User: The target is large ribosomal subunit protein uL13 from Candidatus Roizmanbacteria: MSNLTKITKPISVTDIQQAWHLVDMKGKVLGRELPRISTLLQGKHKPTYVPNIDSGDYVVVINASHLLLTGDKMNTKMYDHFSGYPGGLKKTKASDLLEHSPARMVVNGVGGMLPKNKLRDKRLARLFVFADDKHPYTAEFAKK

The starting nanobody, numbered sequentially along its chain, is: EVQLVESGGGLVQAGGSLRLSCVASGISIADETLAWYRQPPGNERDWVATIAGKSTVYADSVKGRFTVSRDNAKNTLYLQMNSLEPEDTATYYCWDLFIDIWGQGTLVTVSS

A model of the two together, with the target as the first chain:
Amino acid sequence: MSNLTKITKPISVTDIQQAWHLVDMKGKVLGRELPRISTLLQGKHKPTYVPNIDSGDYVVVINASHLLLTGDKMNTKMYDHFSGYPGGLKKTKASDLLEHSPARMVVNGVGGMLPKNKLRDKRLARLFVFADDKHPYTAEFAKK
Amino acid sequence: EVQLVESGGGLVQAGGSLRLSCVASGISIADETLAWYRQPPGNERDWVATIAGKSTVYADSVKGRFTVSRDNAKNTLYLQMNSLEPEDTATYYCWDLFIDIWGQGTLVTVSS
Repeated sequence: MSNLTKITKPISVTDIQQAWHLVDMKGKVLGRELPRISTLLQGKHKPTYVPNIDSGDYVVVINASHLLLTGDKMNTKMYDHFSGYPGGLKKTKASDLLEHSPARMVVNGVGGMLPKNKLRDKRLARLFVFADDKHPYTAEFAKK
Repeated sequence: EVQLVESGGGLVQAGGSLRLSCVASGISIADETLAWYRQPPGNERDWVATIAGKSTVYADSVKGRFTVSRDNAKNTLYLQMNSLEPEDTATYYCWDLFIDIWGQGTLVTVSS
């Protein structure tokens, strides 16, 4: 069954319209928000979505330091991380990582939700994560 | 401990080029998401460009004129700015997404 909402010309790379979305993580469970963020980065919310064309939007996540995890995961979930210095692999508890780099938590989760293909890094490059409510994309949101 | 230090700013005539550097210390930039921002005089800080992995994205106002790259051996992020216009006058900052730190900034002035 074709899903026609209106008559349109075939889409090309030059016709792609990219929007900016704000996702406020304050009081939000990370796992519940990851699918929405992934959908926006992929462009799956758009009627013109095609899997092999990069039509995804930009996503700005704010208040990432206030995100929640379900159950006791804040105290039990561990993240792997390589130091840029001697000492090698470190495991960091989710509560500690949230204090020092909530952006790693969000990006790691979104990365796990994205298809493992050539577009993955391009999609992640459109994801911006901030610990508090301040971000430098006011001009991008004011366009249009 | 962890520091980002911008350099390469200065006065340049319209149409000219500059290459900005952001040298990191205390952290390897190889796996970081890094970005360039700028703050025009009297205005808020604006996003310029981001690099994640091997992928780069640019603000529309600089697309085609500016190029971001990194040199992992020198632990340095670069911003090559070509075809500069007076509207590009700003203090330029680099930023690391994962550790959420900013550099001190480097001033670029583009004269007509």

Expert: All structures and outcomes here are computed predictions, and none is confirmed by experiment.

User: What does replacing F with L at binder position 98, in CDR3, do?

Expert: F98 rests against the target's A103, R104 and V107, and its backbone hydrogen-bonds to S101. With leucine, the model finds binding much less likely and cannot place the nanobody reliably. Leucine is still hydrophobic, so this patch probably needs the broad, flat ring.

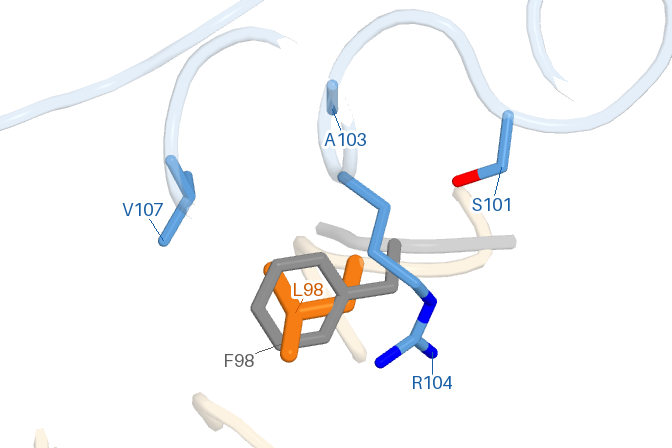
F to L at position 98 beside target S101, A103, R104 and V107, with the old side chain gray, the new one orange and target residues blue. Only one of the repeated predictions is pictured each time, with dashes for its possible hydrogen bonds; the text goes by what most predictions agree on, which may be fewer bonds.

User: What about G to D at position 53, in CDR2?

Expert: G53 only grazes the target's D121. This design is far less likely to bind, by the model, and has no dependable placement. Aspartate may repel D121, or the loop may need glycine's small size and flexibility.

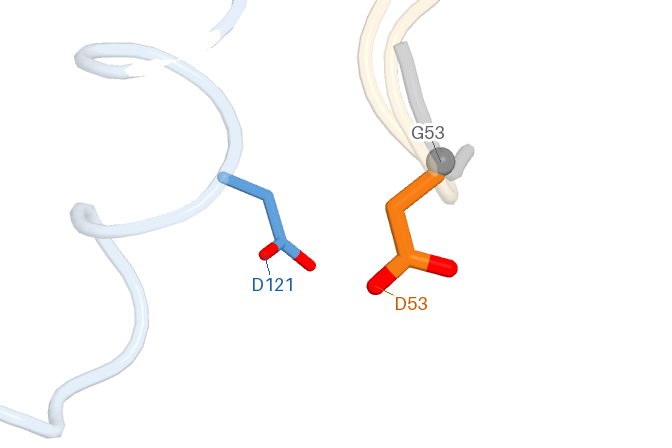
G to D at position 53, near target D121.

User: Suppose L becomes I at position 97 and F becomes Q at 98?

Expert: L97 lies against the target's A103, F128 and V129, next to F98's patch. The predicted chance of binding falls sharply, leaving the arrangement unresolved. Losing the ring is a plausible cause, but the pair doesn't separate the two effects.

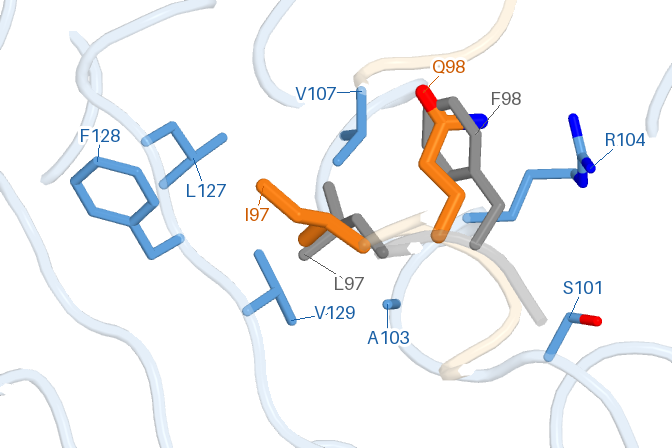
L to I at position 97 and F to Q at 98, with target A103, R104, V107 and F128.

User: And S to R at position 28, in CDR1, with D to E at 100?

Expert: S28 brushes the target's G84, and D100 its A131. The model rates binding about as likely as before. R28 finds no lasting partner, while E100 hydrogen-bonds to the target's A131 backbone. Both positions seem peripheral, and neither replacement is kept.

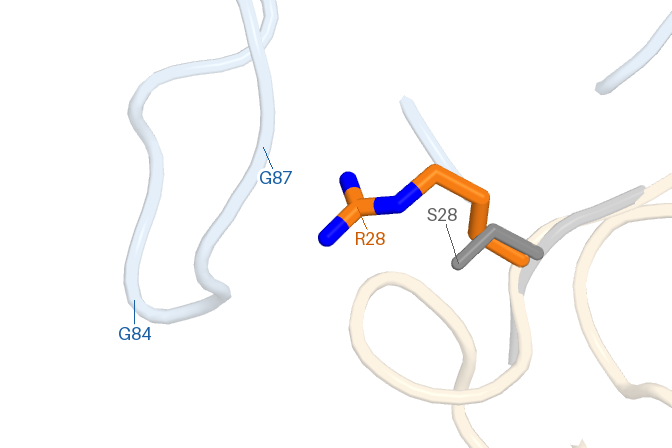
S to R at position 28, near target G84 and G87.

User: What does F to Q at position 98 do alone?

Expert: It removes the ring from the target's A103, R104 and V107. Binding becomes much less likely in the model, with no trustworthy complex. This replacement is thus enough to account for the earlier paired loss, probably because a polar amide covers that largely nonpolar patch poorly.

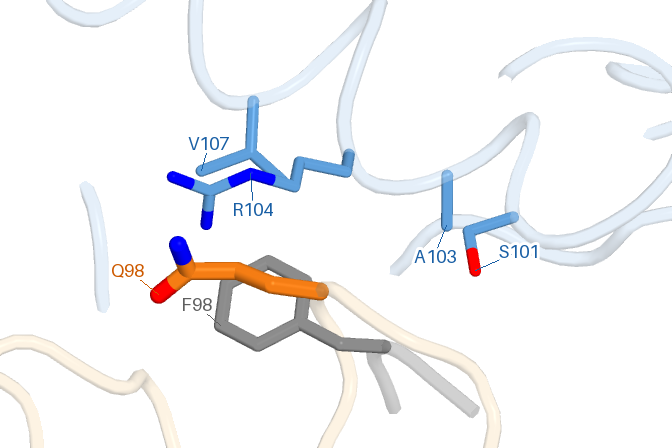
F to Q at position 98, with target S101, A103, R104 and V107.

User: How about W to E at position 95 with F to Y at 98?

Expert: W95 sits against the target's F130, and F98 on its patch around V107. By the model, this design is far less likely to bind, and its position is uncertain. Tyrosine keeps a ring, whereas glutamate puts a charge beside a hydrophobic residue, so I suspect position 95, without proof.

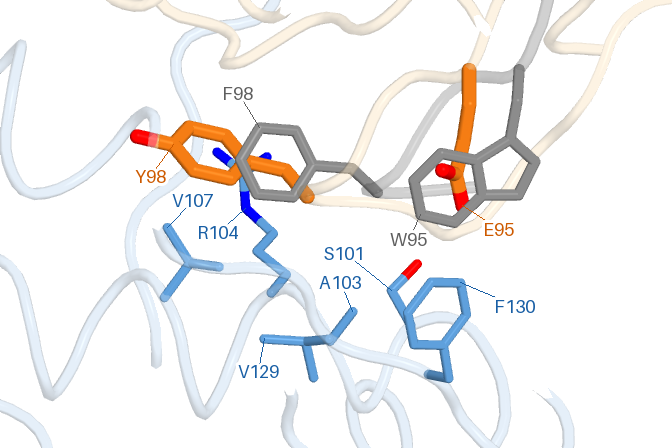
W to E at position 95 and F to Y at 98, with target R104, V107 and F130.

User: In CDR2, what follows from K to Y at position 54 and S to V at 55?

Expert: K54 skims the target's D121, while S55 contacts D121 and K122 and hydrogen-bonds to the K122 backbone. Predicted binding is much less likely, and no clear fit emerges. Tyrosine removes a positive charge near D121 and valine adds branched bulk; either could matter.

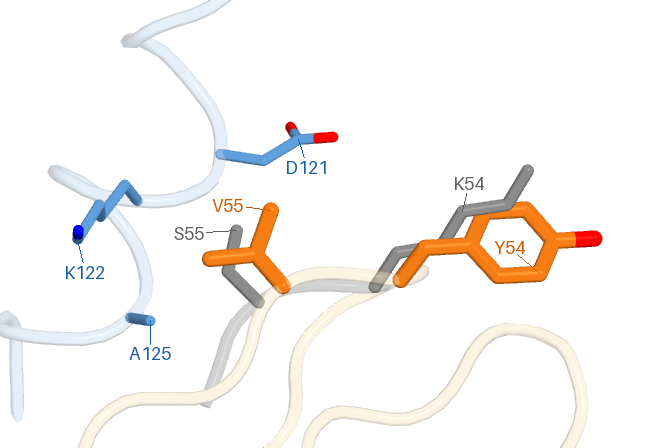
K to Y at position 54 and S to V at 55, with target D121, K122 and A125.

User: What about W to I at position 95?

Expert: W95 supplies an aromatic contact with the target's F130. The model makes the isoleucine design far less likely to bind and cannot settle its orientation. Hydrophobicity alone appears insufficient, and tryptophan's large surface probably matters.

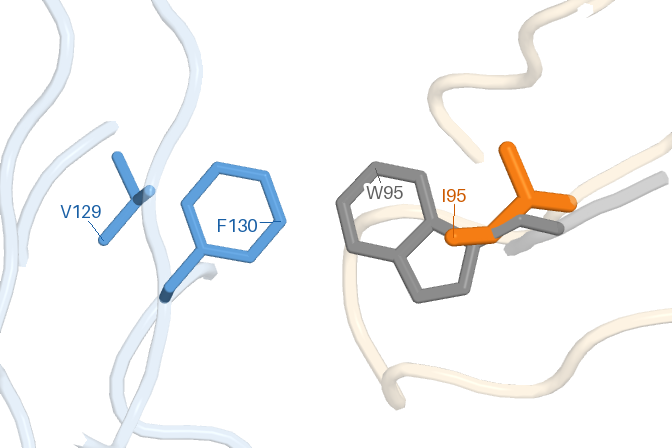
W to I at position 95, with target V129 and F130.

User: And T to L at position 50?

Expert: T50, in CDR2, nestles against the target's F128. The modelled likelihood of binding drops steeply, with no reliable docking. The longer leucine may not fit the space threonine occupies.

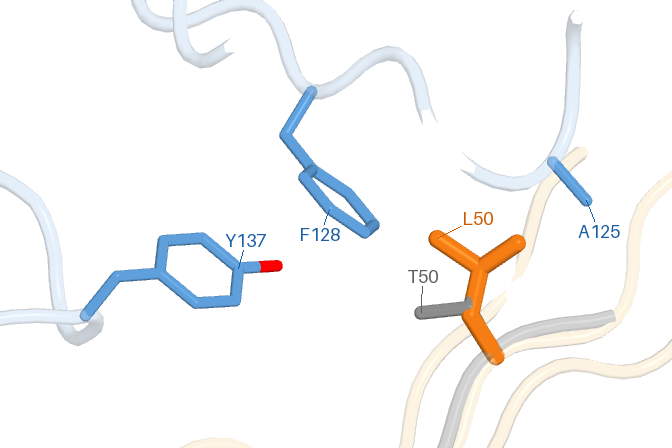
T to L at position 50, overlaid on the earlier pose, with target A125, F128 and Y137.

User: What happens with Y to L at position 58 and D to N at 100?

Expert: The binder's Y58 lightly touches the target's own Y58, and D100 grazes the target's A131. This design is more likely to bind, by the model, and becomes the running best with both replacements. L58 keeps the faint contact, and N100 has no consistent partner. The contacts don't explain the gain, and neither replacement can be credited alone.

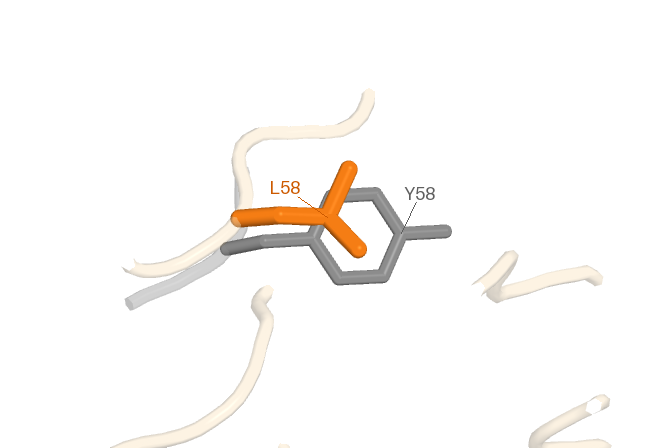
Y to L at position 58, with no target residue close enough to be drawn.

User: From there, what about S to A at position 28 and F to K at 98?

Expert: S28 just reaches the target's G84, while F98 covers its A103, R104 and V107. Against the running best, predicted binding is far less likely, and the complex is poorly defined. Lysine lacks the ring and brings positive charge toward R104, making it the likelier culprit, though it isn't isolated.

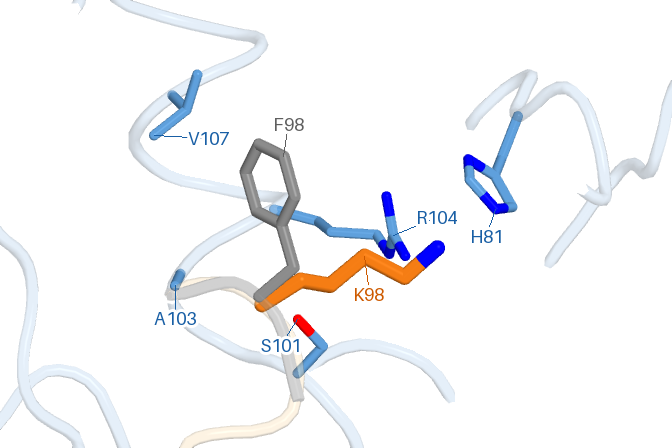
F to K at position 98, overlaid on the earlier pose, with target A103, R104 and V107.

User: How does G to Q at position 53 fare?

Expert: G53 makes only slight contact with the target's D121. The model judges binding much less likely and offers no firm placement. Since neutral glutamine fares like aspartate, crowding or backbone shape is a better explanation than charge alone.

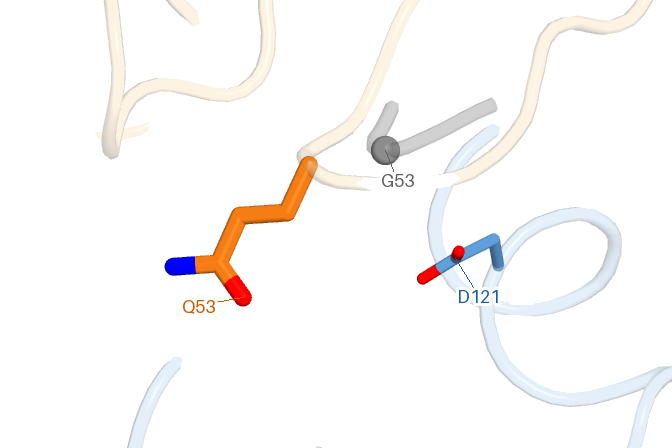
G to Q at position 53, near target D121.

User: And T to I at position 33, in CDR1?

Expert: T33 has no regular contact with the target. With isoleucine, binding is more likely in the model, and this becomes the running best. I33 lightly reaches the target's V107 and L124, and the binder's I27 backbone gains a hydrogen bond to target Y85. Meanwhile, T50 loses its contact with target F128, and S55 its hydrogen bond to target K122. Exchanging a hydroxyl for hydrocarbon plausibly suits this nonpolar spot, though the wider shifts may contribute.

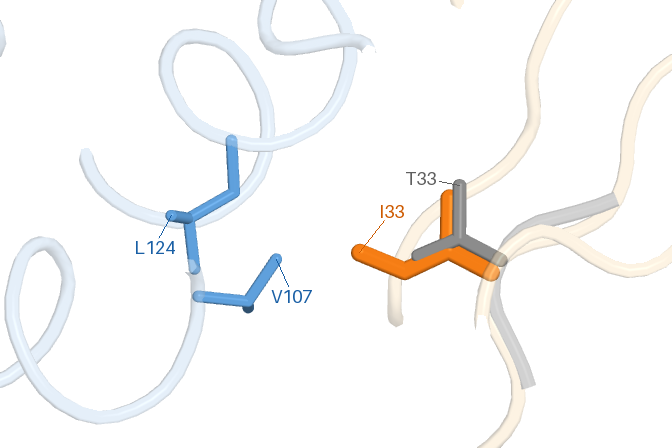
T to I at position 33, with target V107 and L124.

User: What of S to G at position 28 with L to I at 97?

Expert: S28 now rests on the target's G84, and L97 on its F128 and V129. The predicted chance of binding is essentially unchanged, so the running best stays. G28 forms a backbone-to-backbone hydrogen bond with target S83, the binder's N75 bonds to target Y85, and I97 retains both of leucine's contacts. A similar-sized hydrophobic residue seems acceptable at 97, and the added bonds bring no net benefit.

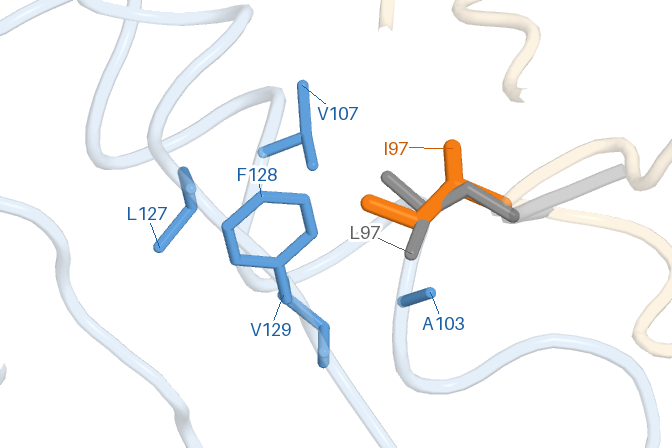
L to I at position 97, with target A103, V107, F128 and V129.

User: Suppose V becomes F at position 57?

Expert: V57, in CDR2, sits among the target's Y58, K122, A125 and R126. Phenylalanine leaves the design far less likely to bind, by the model, and without a credible fit. The ring is probably too large for a space that valine already fills.

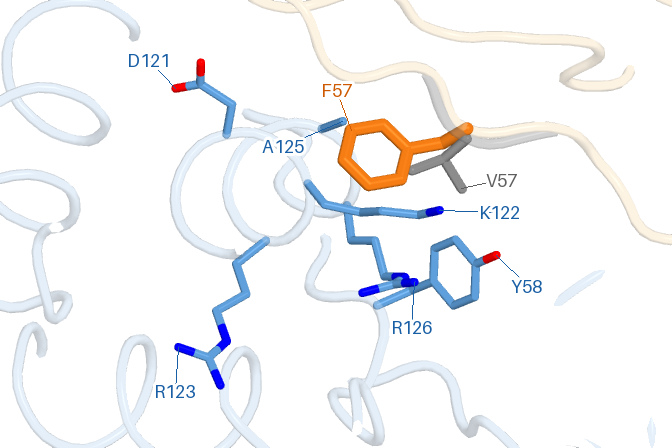
V to F at position 57, overlaid on the earlier pose, with target Y58, K122, A125 and R126.

User: What about T to P at position 50 and L to R at 97?

Expert: T50 now contacts the target's A125, and L97 its F128 and V129. The model sees a much lower chance of binding and leaves the complex unresolved. Proline could distort the binder's strand, and arginine puts charge on a hydrophobic surface; their effects can't be separated.

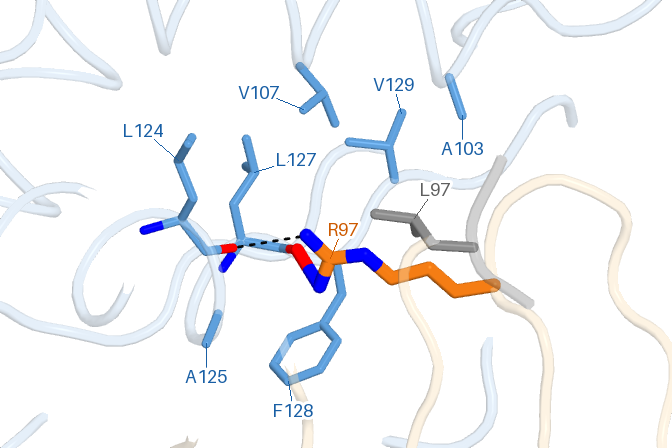
L to R at position 97, with target A103, V107, F128 and V129.

User: And S to G at position 55?

Expert: S55 leans on the target's D121 and K122. This design is more likely to bind, by the model, and takes over as the running best. G55 only brushes target D121, K122 and A125, but the binder's K54 backbone gains a hydrogen bond to D121, and its L97 regains target A103. The binder's G26 and I27 lose backbone bonds to target Y85, and its V57 leaves target Y58. Glycine may let CDR2 settle more comfortably against the target.

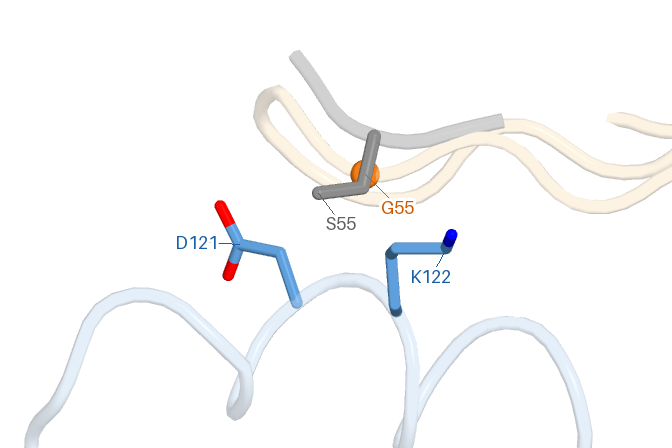
S to G at position 55, with target D121 and K122.

User: What does F to Y at position 98 do by itself?

Expert: F98 still lies on the target's A103, R104 and V107, with its backbone bonded to S101. Modelled binding is about equally likely, so phenylalanine stays. Y98 preserves all those contacts, suggesting that the ring is what counts. It also points to glutamate at 95 in the earlier pair, although the background has since changed.

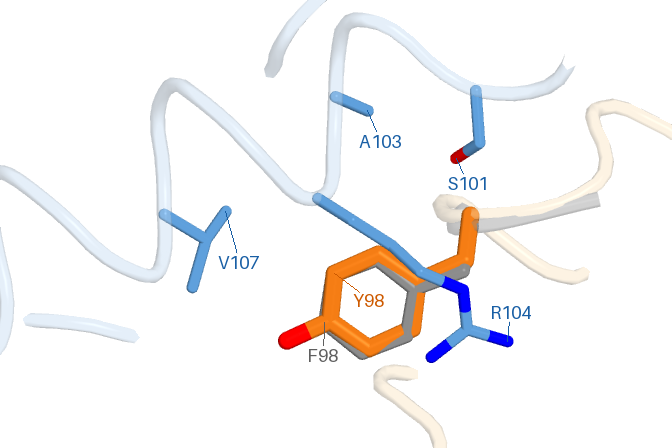
F to Y at position 98, with target S101, A103, R104 and V107.

User: Which design is best overall, and what does this target want?

Expert: The best carries T to I at position 33, S to G at 55, Y to L at 58 and D to N at 100: EVQLVESGGGLVQAGGSLRLSCVASGISIADEILAWYRQPPGNERDWVATIAGKGTVLADSVKGRFTVSRDNAKNTLYLQMNSLEPEDTATYYCWDLFINIWGQGTLVTVSS

By the model, it is far more likely to bind than the start, though its predicted interface is only moderately confident.

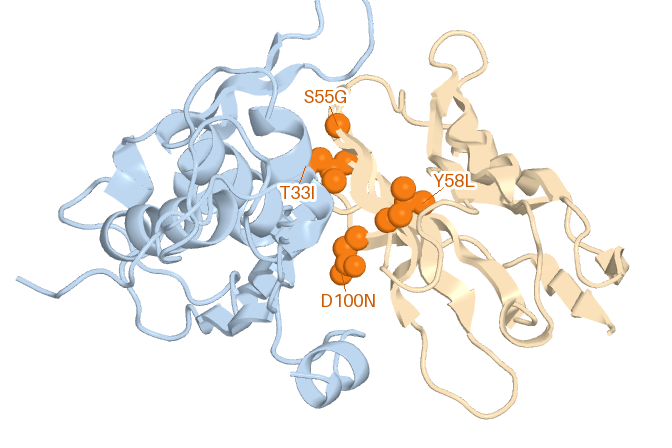
The final complex, with the target pale blue, the binder pale orange and side chains that differ from the start as orange spheres.

The predictions favor an aromatic ring, F or Y, at binder position 98 against the target's A103, R104 and V107. They also favor tryptophan at 95 against target F130, leucine or isoleucine at 97 against target F128, and isoleucine at 33 near target V107. Along the target's surface from D121 to F128, they prefer compact binder residues: threonine at 50, glycine at 53 and 55, and valine at 57.

The binder's E32 forms a salt bridge with target R104, its Y37 contacts target P136 and Y137, and its W47 meets target W20, Y58, F128 and Y137, though none of the three is varied here. The predictions argue against losing the rings at 95 or 98, adding bulk at 50, 53 or 57 and, less certainly, placing charge on the hydrophobic CDR3 contacts.